Interviewer: The target is an isochorismatase-like domain-containing protein from Alicyclobacillaceae.

Target sequence: MKKALIITDIQSDFLGNMDYIYPLCQKYLDKAGDSYDLVILTHWKHEENENENTLLLQHKKATVIEKRGYSALTDEVKQLLQENNIETVHLGGIDSDMAVMATMYSLLDAGYKVQVLEGLLASYSTRNWESTTIMRFVLGDDNVLQVGGDRVWM

Starting binder: VRRYVDDFLRDVRFYKKFFPSRGEIRRIFSEFLERFERRIERGPYTYSELKRIFDKFMRDLRRFDLSEDLRKVRDKIYNKFLALFFLLDFE

Modelled complex:
């Protein structure tokens, strides 16, 4: 029952047409973040934001990891996952076709069970449907999770 | 809650106009709308039940080679559906 949550790159300098994904990810963190053994938020640093904190998400349990590339599985993250005996990683963030996809493959190659949180993914290039379709093929349908409950609506 | 579902369906009807006057694509939109509305009208429903109807709609559209602009509309519809029930579940 050792689970980590990794949400990539929800930062004001990247959102553009994906503004809607920030409140969804934050709401999920607020409601479910405490259930994880490890919470990692990545912040992609580059020349234009070097001296700015553009990361939007926050949570009391979050460890913020800076990166300069697509995959969130940096040496520092590898160490955190190992130190916490993580078996399963829940994955969200942007871009589903870029950083999220790269992180998914890195984690799979490293031997983790990966489950993506459908509804916490977005794509600046408007390829979110395509990306989640690929993820379902690679991970299996049971590993593309809905984030909400299956509440009965009248 | 029902207002949010009605807003989503209204948006899908609007987006239907973005596709060419090919009978098949517009028929797929109409079929989806009809099935979706009938399911909600029958009484209690869940996200999973509506997602199955929505997933068939998306699969049916995948068979067509959409222009870049129309592909973007499809992606918007997908994202709106996902956001609809996520927000409702957390309220």
């Amino acid at each position: 029952m050792k689970k980590a949550l990794i949400i990539t790159d929800i930062q004001s300098d990247f959102l553009g047409n994906m503004d809607y994904i920030y409140p969804l990810c934050q709401k999920y963190l607020d409601k479910a973040g405490d259930s994880y053994d490890l919470v990692i938020l990545t912040h992609w640093k580059h020349e234009e934001n070097e001296n700015e904190n553009t990361l939007l998400l926050q949570h009391k349990k979050a460890t913020v990891i800076e990166k300069r590339g697509y995959s969130a599985l940096t040496d520092e993250v590898k160490q955190l996952l190992q130190e916490n005996n993580i078996e399963t990683v829940h994955l969200g963030g942007i871009d589903s076709d870029m950083a999220v996809m790269a992180t998914m493959y890195s984690l799979l190659d490293a031997g983790y069970k990966v489950q993506v949180l459908e509804g916490l993914l977005a794509s600046y290039s408007t390829r979110n449907w395509e990306s989640t379709t690929i993820m379902r093929f690679v991970l299996g349908d049971d590993n593309v999770l809905q984030v909400g409950g299956d509440r009965v609506w009248m | 809650v029902r207002r949010y579902v009605d807003d989503f369906l209204r948006d899908v009807r609007f987006y239907k106009k973005f596709f060419p006057s090919r009978g098949e694509i517009r028929r797929i939109f109409s079929e989806f709308l009809e099935r979706f509305e009938r399911r909600i009208e029958r009484g209690p429903y869940t996200y999973s039940e509506l997602k199955r109807i929505f997933d068939k709609f998306m699969r049916d559209l995948r068979r067509f080679d959409l222009s870049e602009d129309l592909r973007k509309v499809r992606d918007k519809i997908y994202n709106k559906f996902l956001a609809l029930f996520f927000l409702l579940d957390f309220e």

Designer: All structures and binding outcomes here are computed, not measured.

Interviewer: The first candidate puts tyrosine in place of the binder's Leu87, which rests against target Leu24. Is it predicted to outperform the starting design?

Designer: No, they perform alike. Tyrosine leaves Leu24 and only grazes target Trp153, so the leucine's contact seems dispensable. The starting design remains the best design so far.

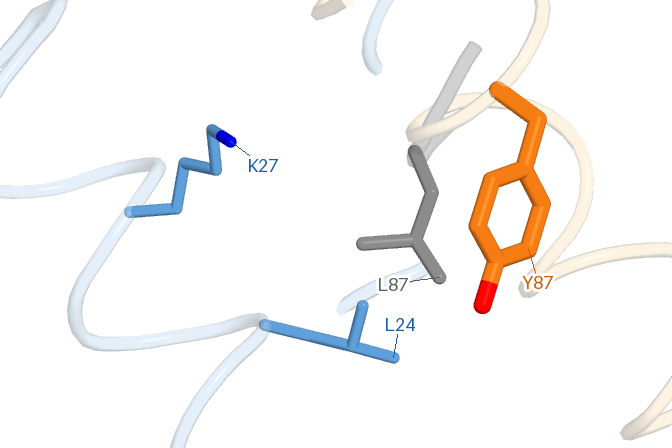
Tyrosine replacing Leu87 near target Leu24 and Lys27, with the old side chain gray, the new one orange and target residues blue. Each close-up shows one of several predicted models, with close polar atoms joined by dashes; the text goes by what most predictions agree on, which may be fewer bonds.

Interviewer: Does tyrosine in place of Phe32, which has no lasting target contact, improve predicted recognition?

Designer: No, recognition is unaffected. The tyrosine also lies away from the interface, and the edit is dropped.

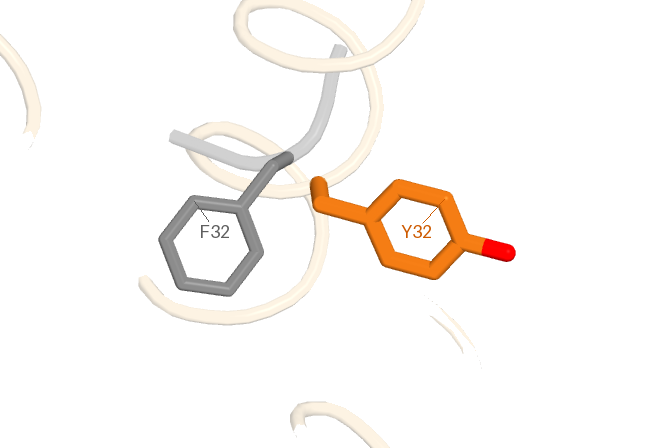
Tyrosine replacing Phe32, with no target residue close enough to draw.

Interviewer: Next come glutamate in place of Arg71, arginine in place of Tyr78 and leucine in place of Phe90. Arg71 bonds to target Ser125, Thr126 and Glu130, Tyr78 to target Glu118 and Thr132, and Phe90 lies against target Lys27 and Lys31. Is predicted binding worse?

Designer: Yes, far worse, and no reliable bound arrangement emerges. Reversing a charge near Glu130 and removing the tyrosine ring could both hurt, but their effects can't be separated.

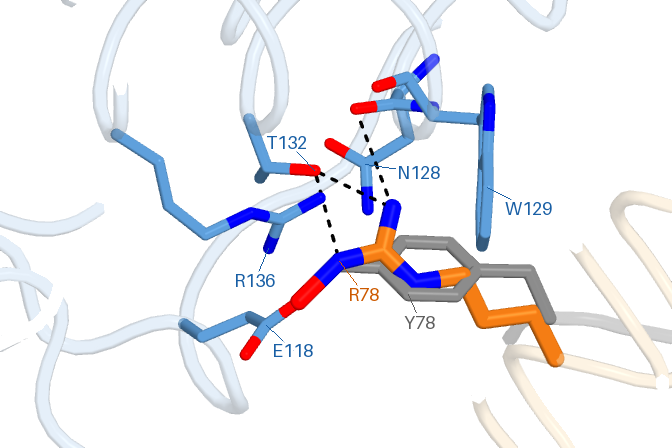
Arginine replacing Tyr78 near target Glu118, Asn128, Trp129 and Thr132.

Interviewer: Met58 leans on target Trp129. Is valine in its place expected to beat the best design so far?

Designer: No, it falls far short. Valine still touches Trp129, while binder Arg71 and Asp75 stop packing against target Arg127. A short, branched side chain may fit less well, though the contacts hardly explain so large a drop.

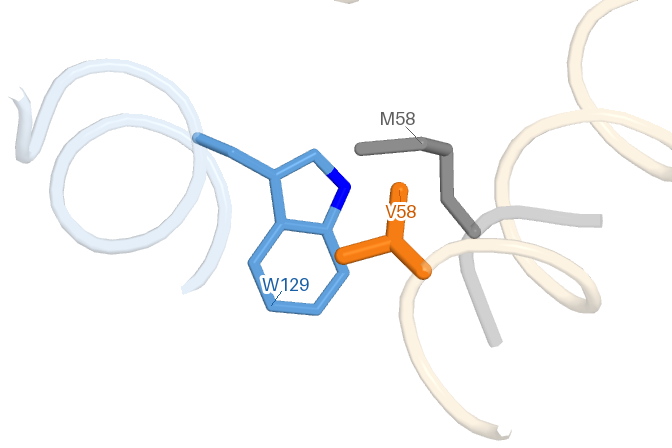
Valine replacing Met58 beside target Trp129.

Interviewer: Does glycine in place of Phe90, removing the ring from target Lys27 and Lys31, improve modelled recognition?

Designer: No, it is unchanged, and Phe90 stays. Glycine makes no lasting contact, but the backbones of binder Phe86 and Leu87 now hydrogen-bond to Lys27, perhaps compensating.

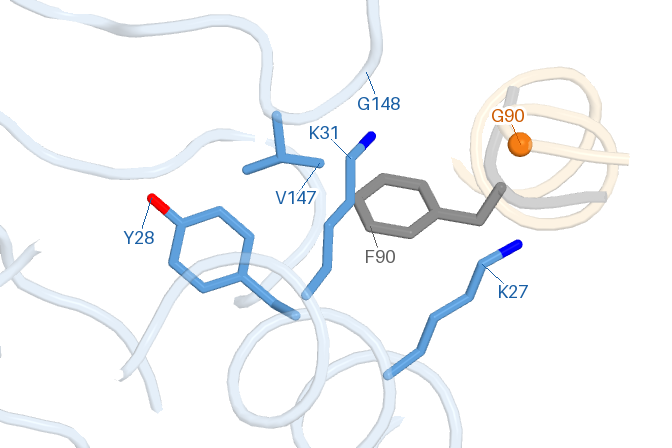
Glycine replacing Phe90 near target Lys27, Tyr28 and Lys31.

Interviewer: Leu88 sits against target Trp153. Is proline in its place expected to bind worse?

Designer: Yes, worse. Proline keeps that contact, but binder Asp89 trades its hydrogen bond to target Gly149 for a salt bridge with target Lys31. Lacking a backbone NH, proline probably distorts the end of this helix.

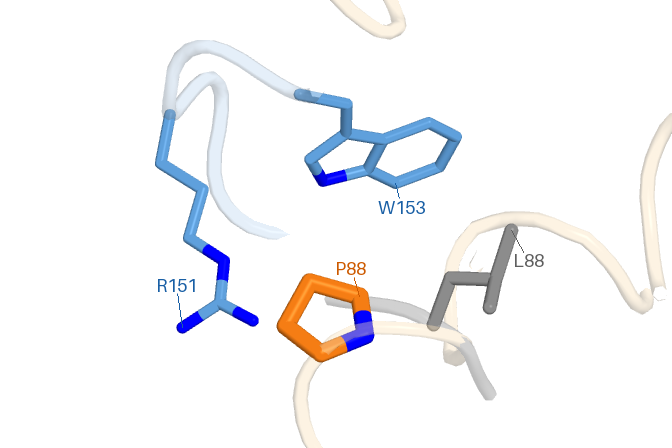
Proline replacing Leu88 near target Arg151 and Trp153.

Interviewer: Now take leucine in place of Met58, phenylalanine in place of Arg71 and serine in place of Asn79. The originals meet target Trp129, the stretch from Ser125 to Glu130, and Tyr20 and Asn128, respectively. Does this outperform in the predictions?

Designer: No, it underperforms. Leucine still touches Trp129, but phenylalanine merely rests on target Arg127, and serine touches Tyr20 without hydrogen bonding. The missing polar bonds may matter, though no edit is isolated.

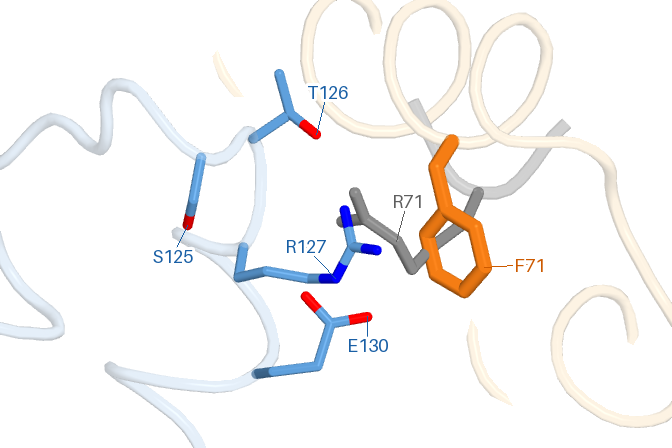
Phenylalanine replacing Arg71 near target Ser125, Thr126, Arg127 and Glu130.

Interviewer: What about leucine in place of Glu68, tyrosine in place of Phe85 and leucine in place of Asp89? The originals pair with target Arg127, touch target Trp153 and bond to target Gly149, respectively. Does predicted recognition improve?

Designer: No, it worsens. Tyrosine bonds to the backbone of target Val147 and Gly148, but the leucines cannot keep the salt bridge or the Gly149 bond. Binder Arg71 also loses its bonds to target Ser125 and Thr126, so the losses plausibly outweigh the gain.

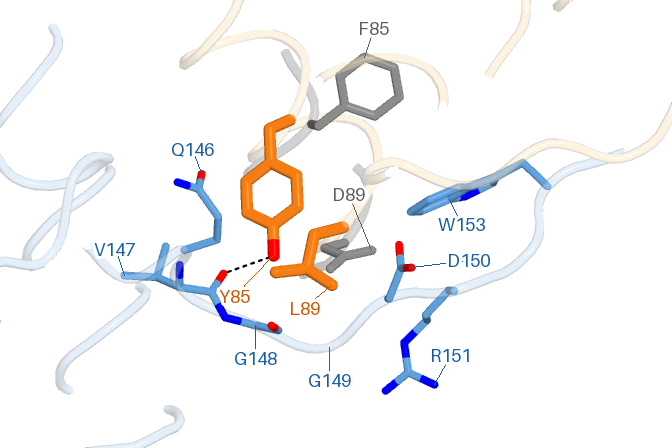
Leucine replacing Asp89 and tyrosine replacing Phe85, near target Val147, Gly148, Gly149 and Trp153.

Interviewer: Another candidate has phenylalanine in place of Tyr47, which meets target Gln146 and Asp150, with threonine in place of Glu68 and asparagine in place of Asp89, the partners of target Arg127 and Gly149. Is modelled binding worse?

Designer: Yes. Phenylalanine keeps the backbone bond to Asp150, but threonine loses contact and asparagine only skims the target. Binder Arg71 again loses hydrogen bonds, hinting that Glu68 helps position it.

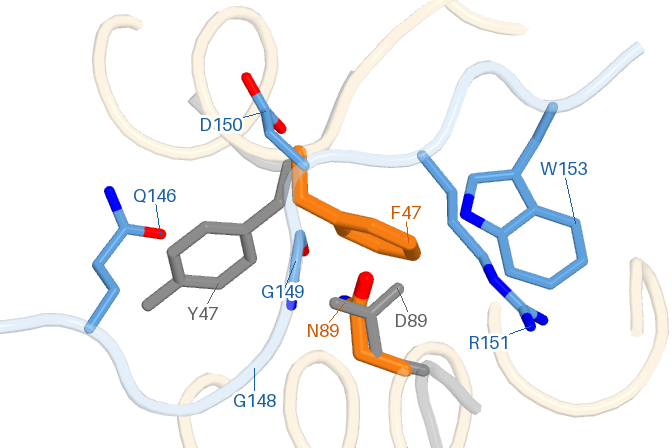
Asparagine replacing Asp89 and phenylalanine replacing Tyr47, near target Gln146, Gly149, Asp150 and Trp153.

Interviewer: Consider glycine in place of Pro44, tyrosine in place of Glu68 and phenylalanine in place of Tyr78. The originals engage target Met154, Arg127, and Glu118 and Thr132, respectively. Is this predicted to do better?

Designer: No, far worse. Glycine makes a backbone bond with target Trp153 and the new tyrosine touches target Thr126, but the Arg127 salt bridge and Tyr78's hydrogen bonds vanish. Those losses may compound.

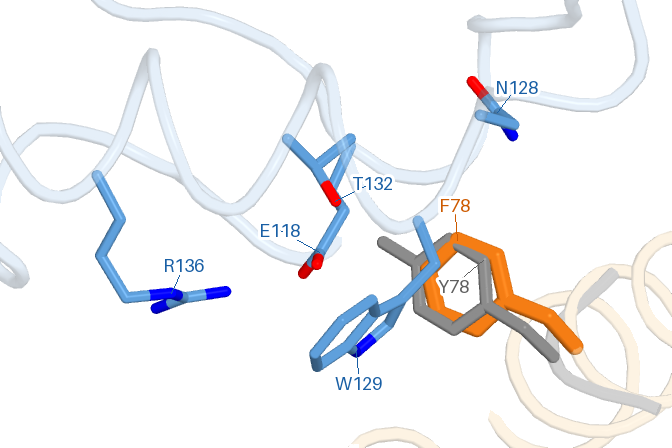
Phenylalanine replacing Tyr78 near target Glu118, Asn128, Trp129 and Thr132.

Interviewer: Ala83 just brushes target Leu24. Does valine in its place improve computed recognition?

Designer: Yes, it improves, and this becomes the best design so far. Valine settles against target Tyr20, while binder Asn79 lets go of it. A larger nonpolar side chain probably suits that aromatic surface.

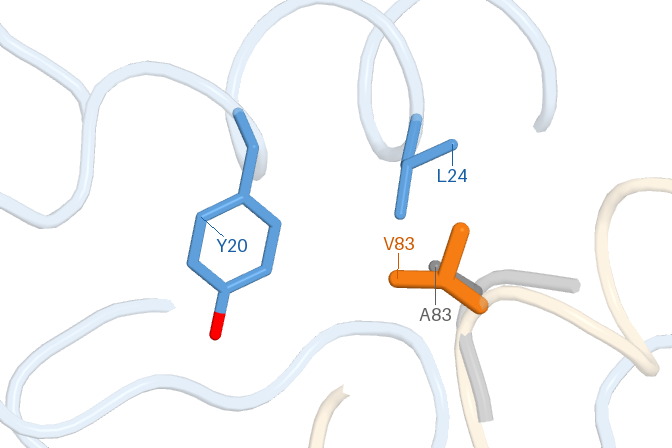
Valine replacing Ala83 near target Tyr20 and Leu24.

Interviewer: With Val83 carried forward, is phenylalanine in place of Tyr45, which touches target Trp153 and Met154, expected to bind worse?

Designer: No, about equally, and Tyr45 stays. The packing and backbone hydrogen bond with Trp153 both persist, and neither needs the hydroxyl.

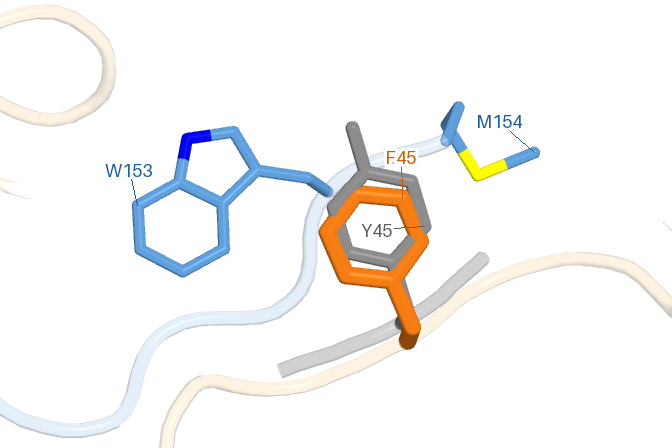
Phenylalanine replacing Tyr45 near target Trp153 and Met154.

Interviewer: Tyr78 hydrogen-bonds to target Glu118 and Thr132. Is phenylalanine in its place, now alone, predicted to outperform the best design so far?

Designer: No, it underperforms. The ring still packs against those residues and target Asn128 and Trp129, but the hydrogen bonds are gone. That points to the hydroxyl and fits both earlier candidates that removed it.

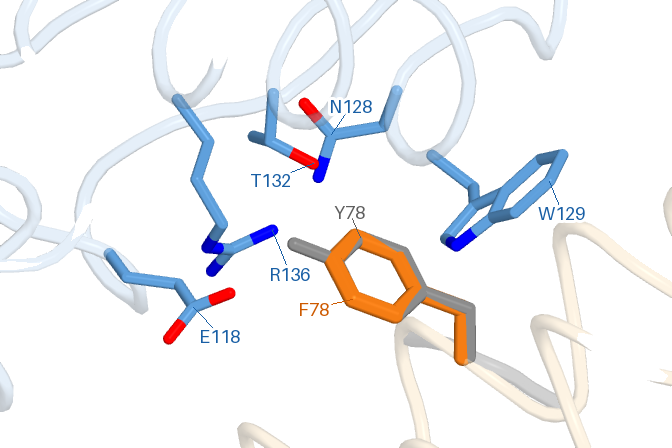
Phenylalanine replacing Tyr78 amid target Glu118, Asn128, Trp129 and Thr132.

Interviewer: Next are leucine in place of Pro44, isoleucine in place of Thr46 and tyrosine in place of Leu82, which touch target Met154, Val152 and Glu118, respectively. Does modelled recognition improve?

Designer: No, it worsens greatly. Those contacts survive and tyrosine bonds to Glu118, yet binder Tyr47 and Ser48 lose their backbone bonds to target Asp150. Similar losses were harmless earlier, so the cause is unclear.

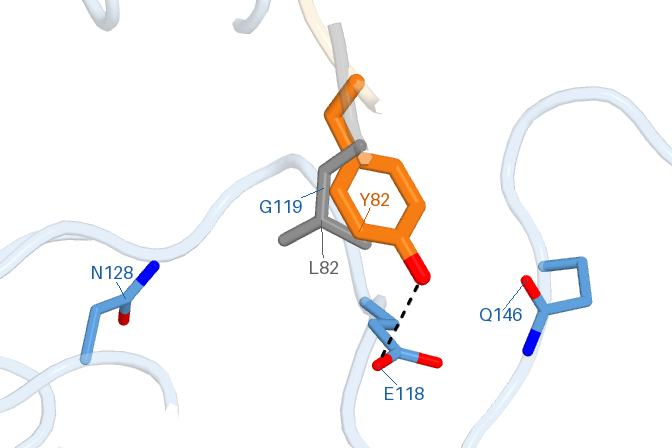
Tyrosine replacing Leu82 near target Glu118, Gly119, Asn128 and Gln146.

Interviewer: Take asparagine in place of Tyr47, serine in place of Glu68 and isoleucine in place of Leu82. Tyr47 meets target Gln146, Asp150 and Trp153, Glu68 target Arg127, and Leu82 target Glu118. Is predicted binding worse?

Designer: Yes, worse. Asparagine bonds to Trp153 and isoleucine still touches Glu118, but serine makes no lasting contact. Binder Arg71 loses hydrogen bonds, as in every candidate replacing Glu68, which may explain the decline.

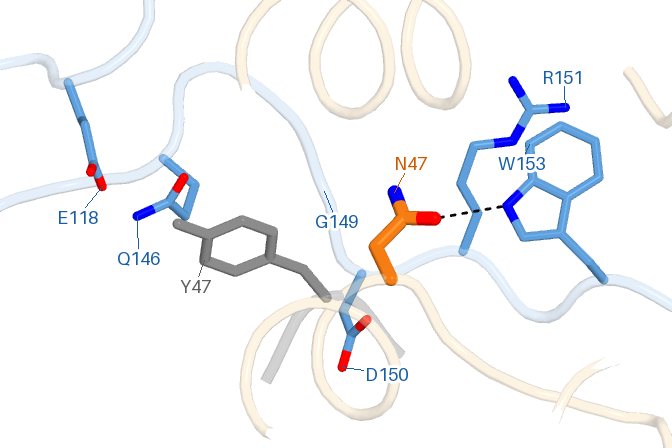
Asparagine replacing Tyr47 near target Gln146, Asp150, Arg151 and Trp153.

Interviewer: Glu91 forms a salt bridge with target Lys27. Is aspartate in its place expected to do better?

Designer: No, they perform alike, so Glu91 stays. The shorter acid keeps the bridge, presumably because the chain end can adjust.

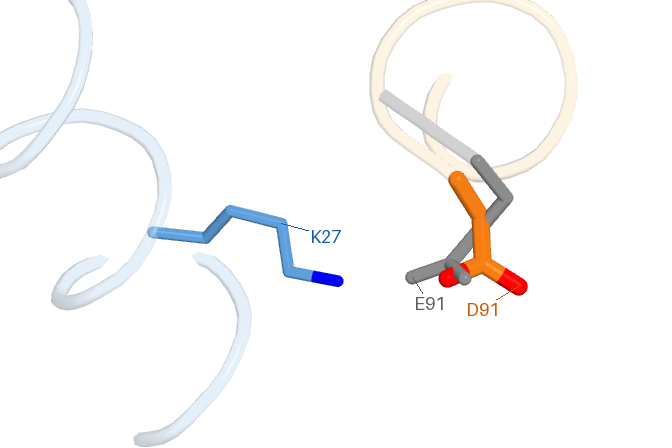
Aspartate replacing Glu91 beside target Lys27.

Interviewer: Now come arginine in place of Phe14, glutamate in place of Tyr47 and methionine in place of Leu88. Phe14 is off the interface, Tyr47 meets target Gln146, Asp150 and Trp153, and Leu88 meets Trp153. Does predicted recognition improve?

Designer: Yes, and all three edits enter the best design so far. Arginine stays off the interface, glutamate keeps the backbone bond to Asp150 despite their like charges, and methionine lies against Trp153. The contacts don't explain the gain or show which edit brings it.

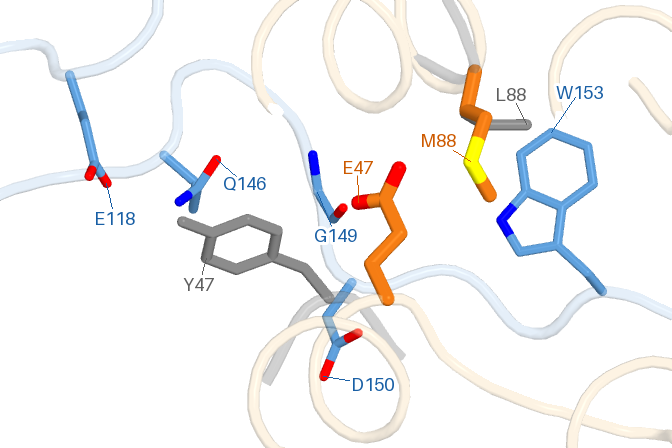
Glutamate replacing Tyr47 and methionine replacing Leu88, near target Gln146, Asp150 and Trp153.

Interviewer: Leu82 rests on target Glu118. Is asparagine in its place expected to bind worse?

Designer: Yes, worse. Asparagine hardly reaches Glu118 or target Asn128, and binder Glu91 loses its bridge to target Lys27. Leucine's size and shape probably help seat the helix.

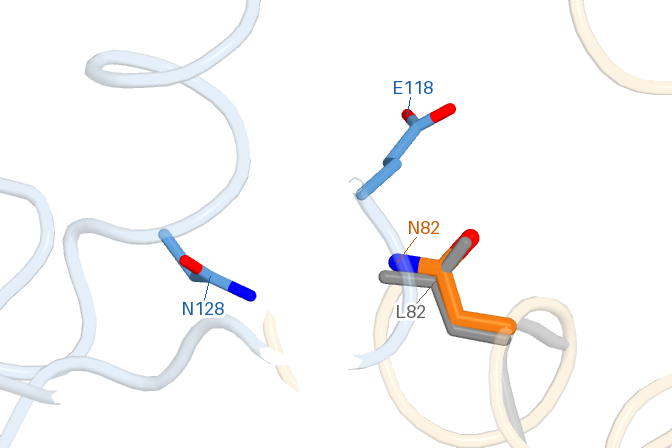
Asparagine replacing Leu82 near target Glu118 and Asn128.

Interviewer: Which design is best overall?

Designer: The one carrying Arg14, Glu47, Val83 and Met88, which is predicted to bind better than the start.

Its sequence: VRRYVDDFLRDVRRYKKFFPSRGEIRRIFSEFLERFERRIERGPYTESELKRIFDKFMRDLRRFDLSEDLRKVRDKIYNKFLVLFFLMDFE

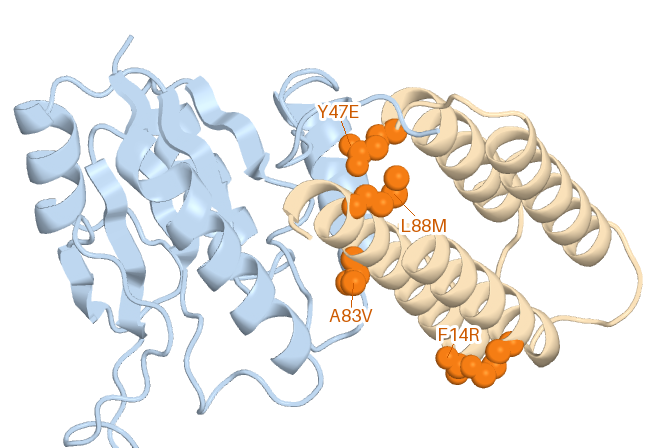
The final complex, with the target pale blue, the binder pale orange and side chains that differ from the start as orange spheres.

Interviewer: What does this target want from a binder?

Designer: The predictions favor tyrosine at binder position 78, bonding to target Glu118 and Thr132, with methionine at 58 against target Trp129, leucine at 82 against Glu118 and valine at 83 against target Tyr20. They also favor keeping binder Glu68 and Arg71 as charged partners for target Arg127 and Glu130, though that evidence comes from combined edits.

Near target Trp153 and Asp150, binder positions 45 and 47 bond through the backbone and allow some side-chain variety, while 88 suits leucine or methionine. Positions 87, 90 and 91 tolerate the changes tried. The predictions argue against valine at 58, asparagine at 82, proline at 88 and removing the hydroxyl at 78.